This site on an NmrA family protein from Bacilli poses a mixed chemical problem. The edge of a strand offers backbone groups that need hydrogen-bond partners, while greasy side chains lie close to charged ones. A binder has to cover the former side chains without stranding the latter away from water.

Target sequence: MTNTILIIGGTGNIGFPLVKLLAQDDDVHLVAGAHNLKKDQAQYGDLPVDVRRFDFLDASTFDQALAGVDRVFFVRPPQLAKPKEDMLPFLNQVKAHGVKQTVFVSMIGVEKNPVTPHHKIEKMIVSLGLPHTFIRPSFFMQNLSTTHREDICQRNDLFIPAGNAKTSFIDTADIAAVAAKVLTTPI

Starting minibinder, 66 residues: DEEEEEEILKIFAEIVEMLAERAKVKAAVYRKKGNRHILKIEIEYKNENGEPEKKELELEILSKLN

Here is the predicted structure of the unmutated complex.
């Protein structure tokens, strides 16, 4: 039985390692949401990924992106600062399509800081009654290279400064491995 | 719902085993809070000076039936 998984953010620091892991699984129909189809297709190359147009801010992209999807993985794009306005329309369609599992990468300590976008996204997922898994990595590890965000997004597996980048790279690959396990375990 | 809890514990155990093959897992603690199933994992990485540095990963699965 095929397990159709939609990855949003599949070219990012966690998403690309996740796509590479899932692409090796013959039981997975791997789908990736892309704002720019040609750009993302070029990055995926020969990987067996079905790329679909997707933009959190364009609801016309949701139905075809979610068609036949059993499970969703996503992260918050940092430029989307208003979780309710920017992401709730997508989450409503996740529910409407009967998605069986929503995996969201949040951060440690969200309960202590409820104004954070990650906490607000968790609350929306919970209040919609979506079956879900939250993955909350240590936030401090992910922010070691905040000033080099563009480099991380463009070359997430190639930036290796002494010490710090190797630690960050290992953590995102480990997070991706956890996500892959969750997304391929029977529910 | 003992059956659902057993399935979640199996998932968490598999995750800990998989992570232990990739990184130095120092501790893994499971807690149930109502219908929330929470796994907290402490992982040791080496920092820029080659010294051990502890990082945390937390997973939460919400039980569908509570």
């Amino acid at each position: 039985m095929t397990n159709t998984i939609l990855i949003i953010g599949g070219t990012g620091n966690i998403g690309f390692p996740l796509v590479k892991l899932l692409a090796q699984d013959d039981d997975v129909h791997l789908v990736a949401g892309a704002h720019n189809l040609k750009k993302d297709q070029a990055q995926y190359g020969d990987l067996p990924v079905d790329v679909r147009r997707f933009d959190f801010l364009d609801a016309s992209t949701f139905d075809q992106a979610l068609a036949g999807v059993d499970r969703v993985f996503f992260v918050r794009p940092p430029q989307l600062a208003k979780p309710k306005e920017d992401m709730l329309p997508f989450l409503n369609q996740v529910k409407a399509h009967g998605v069986k599992q929503t995996v969201f990468v949040s951060m440690i300590g969200v309960e202590k800081n409820p104004v954070t976008p990650h906490h607000k996204i968790e609350k929306m997922i919970v209040s919609l009654g979506l079956p879900h898994t939250f993955i909350r990595p240590s936030f401090f590890m992910q922010n070691l290279s905040t000033t080099h965000r563009e480099d991380i997004c463009q070359r997430n597996d190639l930036f290796i400064p002494a010490g710090n980048a190797k630690t960050s790279f290992i953590d995102t690959a480990d997070i991706a491995a956890v996500a892959a396990k969750v997304l391929t375990t029977p529910i | 719902d003992e059956e659902e809890e057993e399935e979640i514990l199996k998932i968490f155990a598999e995750i800990v085993e998989m992570l232990a093959e990739r990184a130095k897992v120092k501790a893994a603690v499971y807690r149930k809070k109502g219908n929330r199933h929470i796994l907290k994992i402490e992982i040791e990485y080496k920092n820029e000076n080659g010294e051990p540095e502890k990082k945390e990963l937390e997973l939460e699965i919400l039980s569908k039936l509570n």

All structures and outcomes here come from a structural model, so they are plausible predictions that no measurement has checked.

The binder lays its third strand along target residues 132 to 138, and its first helix against target residues 173 to 185. Each mutant makes one or more swaps in the running best, initially the starting binder, and swaps carry forward only if the mutant comes out ahead.

## Mutant 1: K64M

Problem: What does K64M, in the binder's tail loop, do?

Solution: It brings a large predicted loss. K64 has no steady partner, whereas methionine rests against target H132 and forms a backbone hydrogen bond with it. But the binder adopts a different pose, and these local contacts do not explain the loss.

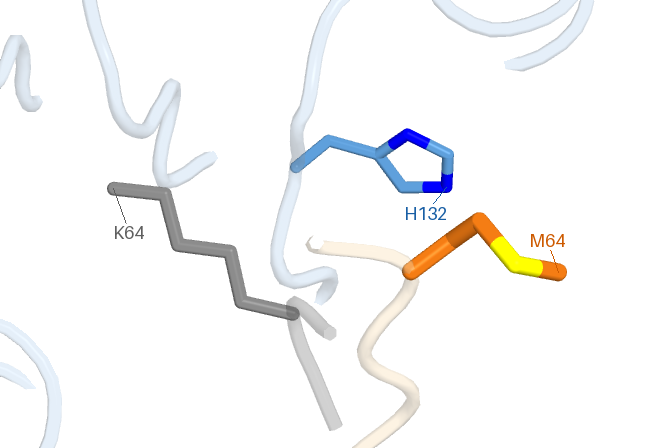
K64M near target H132, with the old binder overlaid on the new pose, the old side chain gray, the new one orange and target residues blue. Here and below, any dashes link polar atoms that lie close in one sampled model; some don't hold up in repeat predictions, and the text doesn't count them.

## Mutant 2: E14D

Problem: How does E14D, a shorter acid in the first helix, fare?

Solution: Predicted affinity is lower. Glutamate both lies against target K181 and forms a salt bridge with it. Aspartate keeps only the bridge, and the pose shifts, suggesting that the extra carbon helps seat the helix.

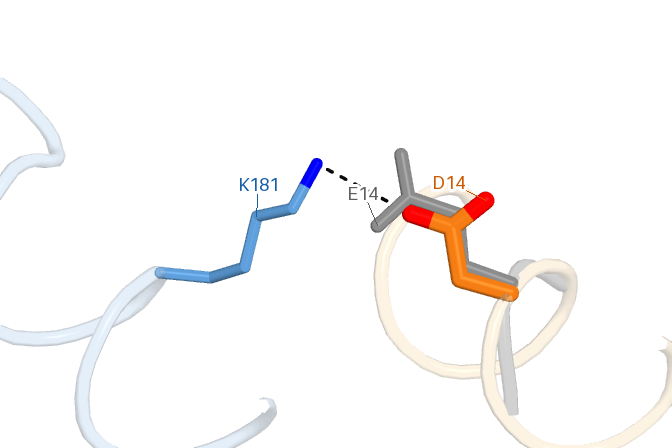
E14D beside target K181, with the old binder overlaid on the new pose.

## Mutant 3: E58D and L59M

Problem: What happens with E58D and L59M, neighbors on the third strand?

Solution: The mutant comes out far behind in the prediction. E58 touches target I108 and holds R136 by a salt bridge and a backbone hydrogen bond. In a changed pose, D58 pairs with the backbone of target S138 instead. M59 keeps leucine's contact with target V178 and adds I135, P137 and I175. Disturbed strand pairing may be the cost, though neither swap can be blamed alone.

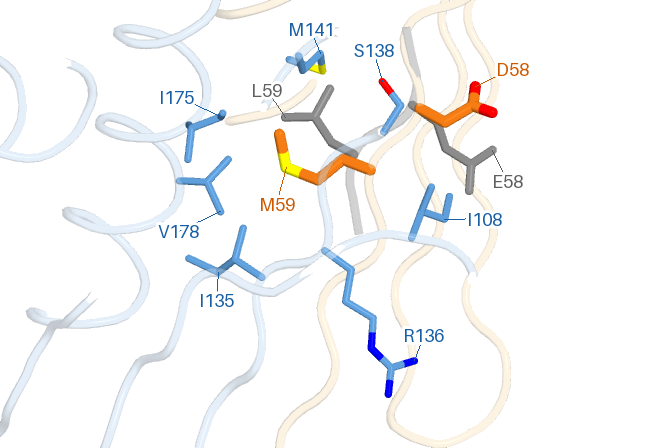
E58D and L59M among target I108, I135, R136, S138, I175 and V178, with the old binder overlaid.

## Mutant 4: L57A and E58D

Problem: What if E58D comes with L57A, on the same strand?

Solution: This mutant is less likely to bind, by the model. L57 sits against target P137, but alanine meets I170 in a different pose. D58 again trades target I108 and R136 for S138, which casts suspicion on the shorter acid without isolating it.

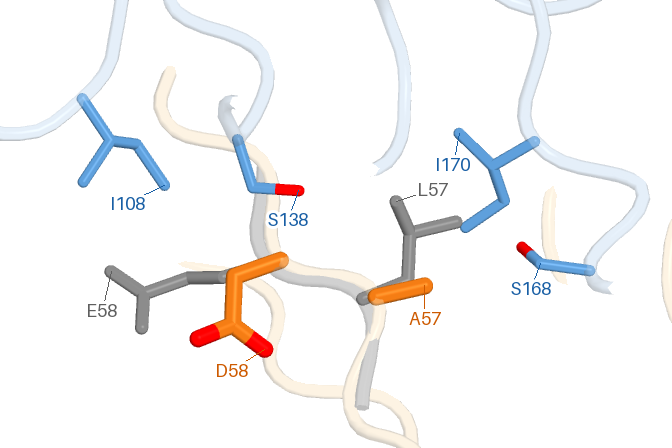
L57A and E58D near target I108, S138, S168 and I170, with the old binder overlaid.

## Mutant 5: E14A

Problem: What follows when E14A removes an acid from the first helix?

Solution: A much weaker binder is expected. Alanine loses both the packing and the salt bridge with target K181, and the pose shifts. Since aspartate keeps the bridge and costs less, the charge probably matters.

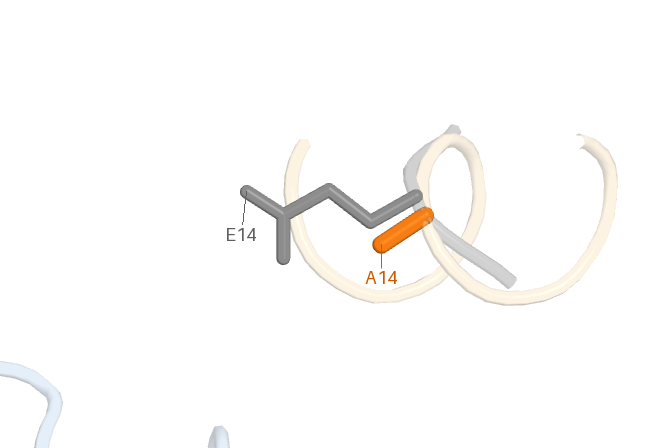
E14A, with the old binder overlaid and no target residue near enough to draw.

## Mutant 6: L19Y

Problem: How does the first helix take an aromatic ring, with L19Y?

Solution: The result is a predicted loss. Leucine nestles against target D174 and V178. Tyrosine adds a hydrogen bond to D174 but leaves V178, and the pose changes. The ring may be too bulky for this spot.

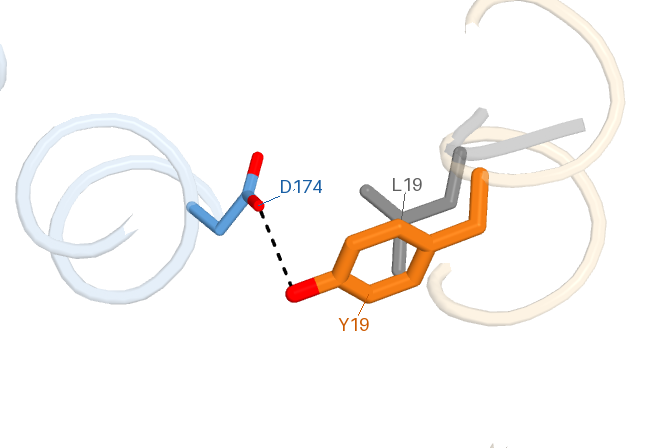
L19Y beside target D174, with the old binder overlaid.

## Mutant 7: L59F

Problem: What does L59F do in the middle of the third strand?

Solution: Predicted affinity is far lower. Leucine contacts target V178, while phenylalanine also reaches P137, D174 and I175, in a different pose. As with methionine, touching more residues brings no benefit, perhaps because leucine better fits the space left when the strands pair.

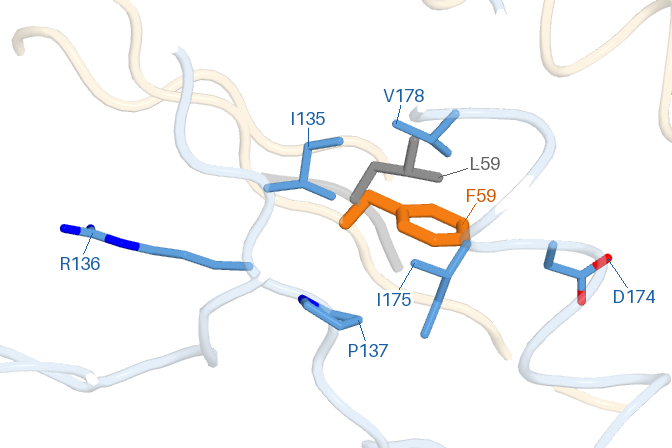
L59F among target I135, R136, P137, D174, I175 and V178, with the old binder overlaid.

## Mutant 8: E56Q and E60K

Problem: What comes of replacing two third-strand acids, with E56Q and E60K?

Solution: The pair falls behind in the prediction. Q56 keeps the backbone bonding to target S138 and adds contact with I108. K60 stays paired with target F134 and turns a repulsion from E111 into a salt bridge, but now faces the like charge of R136, formerly its partner. The pose shifts, and binder R36 loses its own bridge to E111. The charge reversal is a plausible cause, though it is not tested alone.

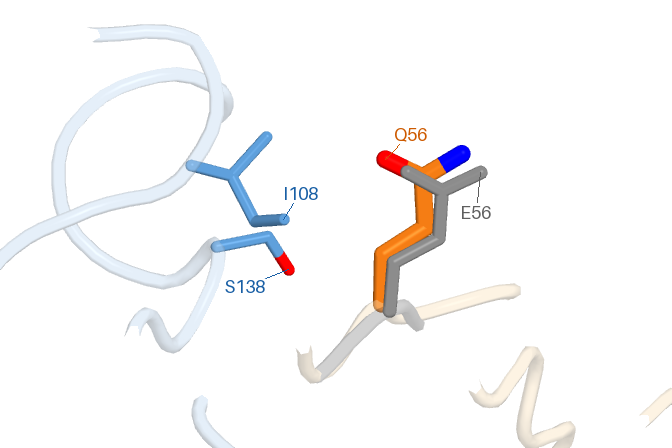
E56Q near target I108 and S138.

## Mutant 9: K64P

Problem: Does stiffening the tail loop with K64P matter?

Solution: The prediction is about level, so lysine stays. Proline leans on target P131, where lysine has no lasting contact, but the added touch makes no evident difference.

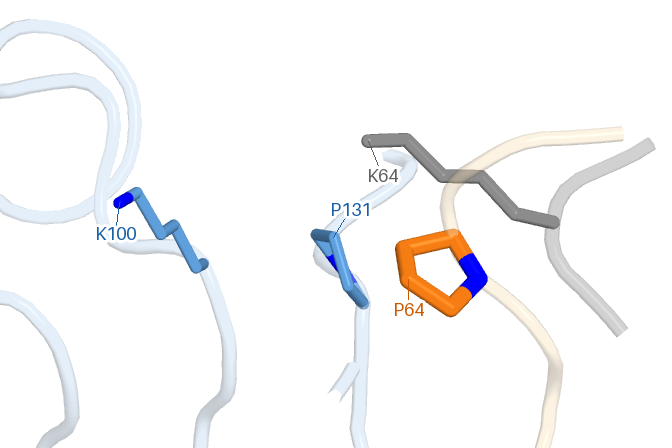
K64P near target K100 and P131.

## Mutant 10: E56L

Problem: How does E56L, a greasy side chain on the third strand, fare?

Solution: It comes out ahead in the prediction and becomes the running best. Leucine preserves backbone pairing with target S138 while reaching I108 and L144. These nonpolar neighbors probably suit it better than an acid, which is costly to pull out of water. Elsewhere, binder I61 gains target I187, and binder R22 moves off target A173 and A177 to lie against D174.

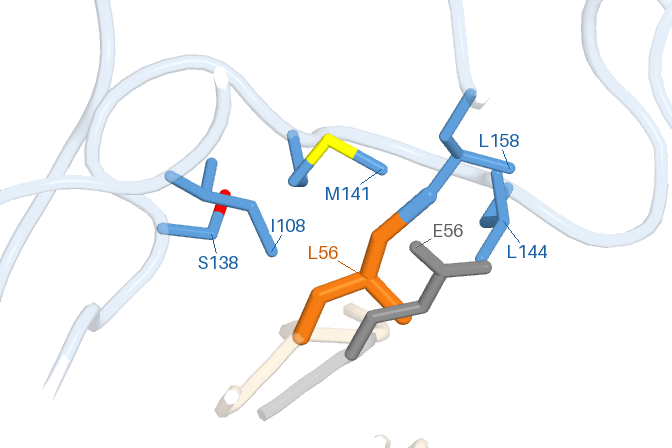
E56L among target I108, S138, M141, L144 and L158.

## Mutant 11: I11L

Problem: With L56 in place, what does I11L change in the first helix?

Solution: Predicted affinity hardly moves, and isoleucine stays. Leucine keeps target T185 and exchanges I187 for K181, apparently an even trade between side chains of equal size.

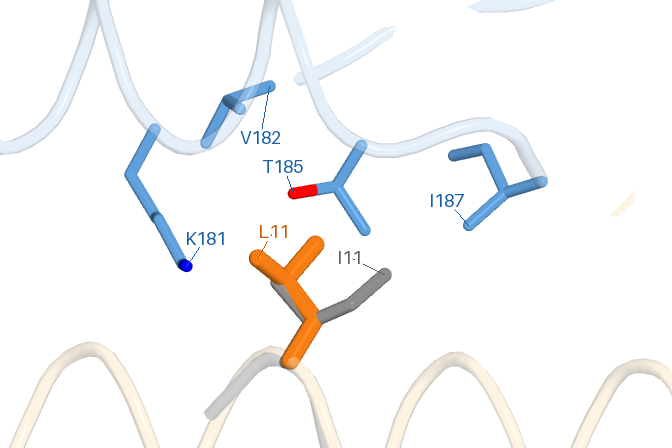
I11L near target K181, V182, T185 and I187.

## Mutant 12: N47Y and L62N

Problem: What about N47Y in a loop, together with L62N at the end of the third strand?

Solution: This is a predicted gain, and both swaps join the running best. N47 has no steady contact, and tyrosine only grazes target T167. N62, like leucine, lies against target H132 and pairs with its backbone. Such similar contacts do not explain the gain, and neither swap can claim it alone.

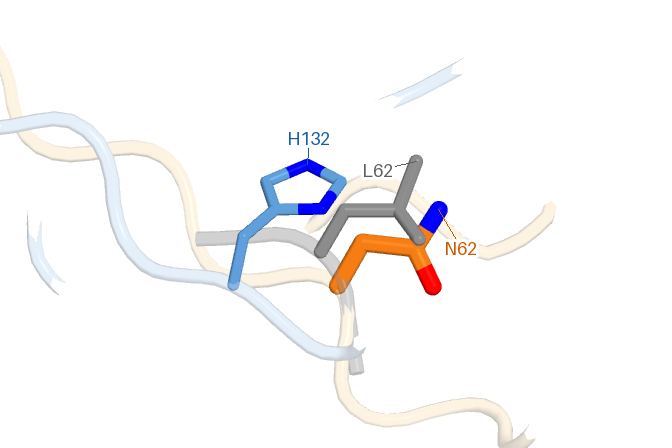
L62N beside target H132.

## Mutant 13: E7M and E14D

Problem: How do E7M and E14D behave together in the first helix?

Solution: The mutant is about as likely to bind, by the model, and neither swap is kept. Methionine reaches target T185 and I187, where E7 has no steady partner. D14 this time retains both packing and salt bridge with target K181. That may explain why the earlier loss does not recur, or methionine may offset it.

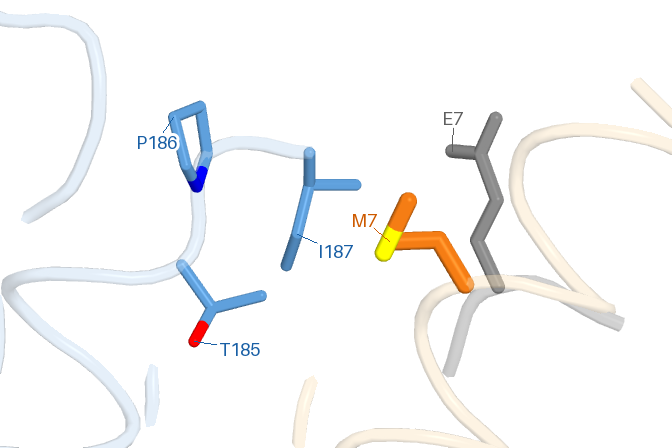
E7M near target T185, P186 and I187.

## Mutant 14: E7M and S63P

Problem: What if E7M is paired with S63P in the tail loop?

Solution: The model sees essentially a tie, so the running best stands. Position 7 goes from no steady contact to brushing target P186. Serine skims target Q101, P131 and I187, whereas proline settles on I187. These peripheral contacts seem to count for little.

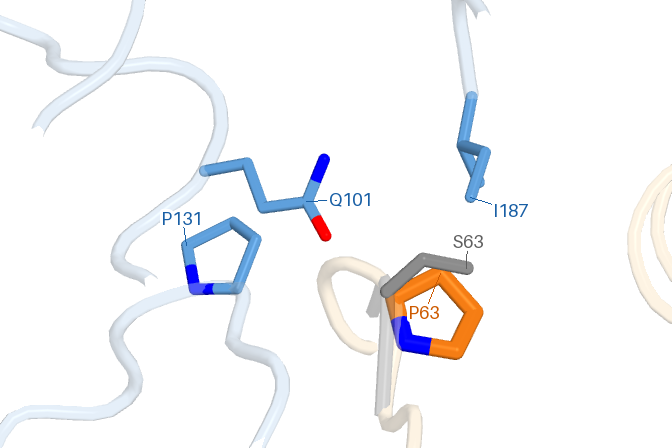
S63P near target Q101, P131 and I187.

## Mutant 15: Y45H and K55I

Problem: What do Y45H on the second strand and K55I on the third do?

Solution: Predicted affinity is about unchanged, and neither swap carries forward. Histidine keeps target I170 but gives up tyrosine's contacts with D171 and D174, including the hydrogen bond to D174. Isoleucine rests on target F169 and I170, where lysine only skims S138 and T167. A loss and a gain may cancel.

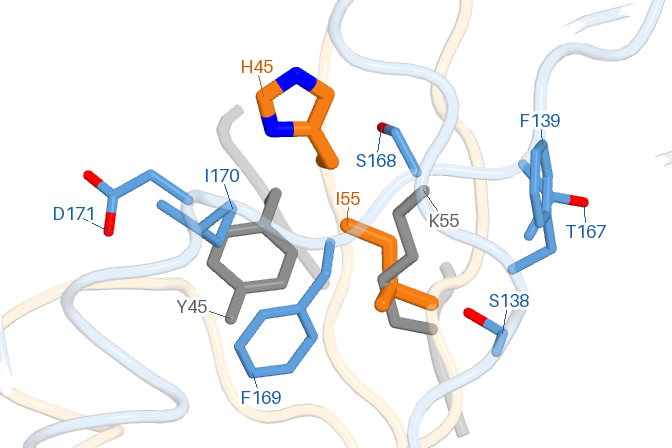
Y45H and K55I near target S138, T167, F169, I170 and D171.

## What this target wants

The best design overall is mutant 12, which carries E56L, N47Y and L62N and is expected to bind more strongly than the start.

Final sequence: DEEEEEEILKIFAEIVEMLAERAKVKAAVYRKKGNRHILKIEIEYKYENGEPEKKLLELEINSKLN

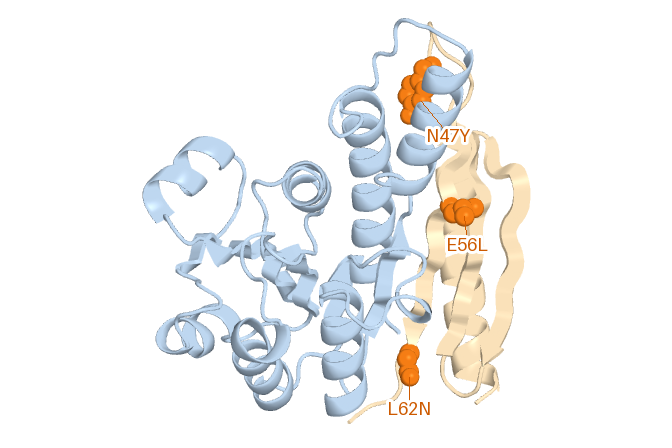
The final complex, with the target pale blue, the binder pale orange and the side chains changed by N47Y, E56L and L62N as orange spheres.

The predictions favor a binder strand whose positions 56, 58, 60 and 62 pair with the backbone of target S138, R136, F134 and H132. Along it, they favor leucine at 56 beside target I108, leucine at 59 against I135 and V178, and probably glutamates at 58 and 60 for R136. Binder Y47 and N62 are supported only as a pair.

On the helix, the model prefers an acid at 14 for target K181, most reliably glutamate, and leucine at 19. Nonpolar I15 and M18 help cover target V178, while binder R22 and second-strand Y45 supply polar partners for target D174.

The predictions discourage removing the charge at 14, tyrosine at 19, phenylalanine at 59 and methionine at 64. Less certainly, they also discourage a shorter acid at 58 or a positive charge at 60. Overall, they favor side chains that fit the existing pose over added contacts that come with moving it.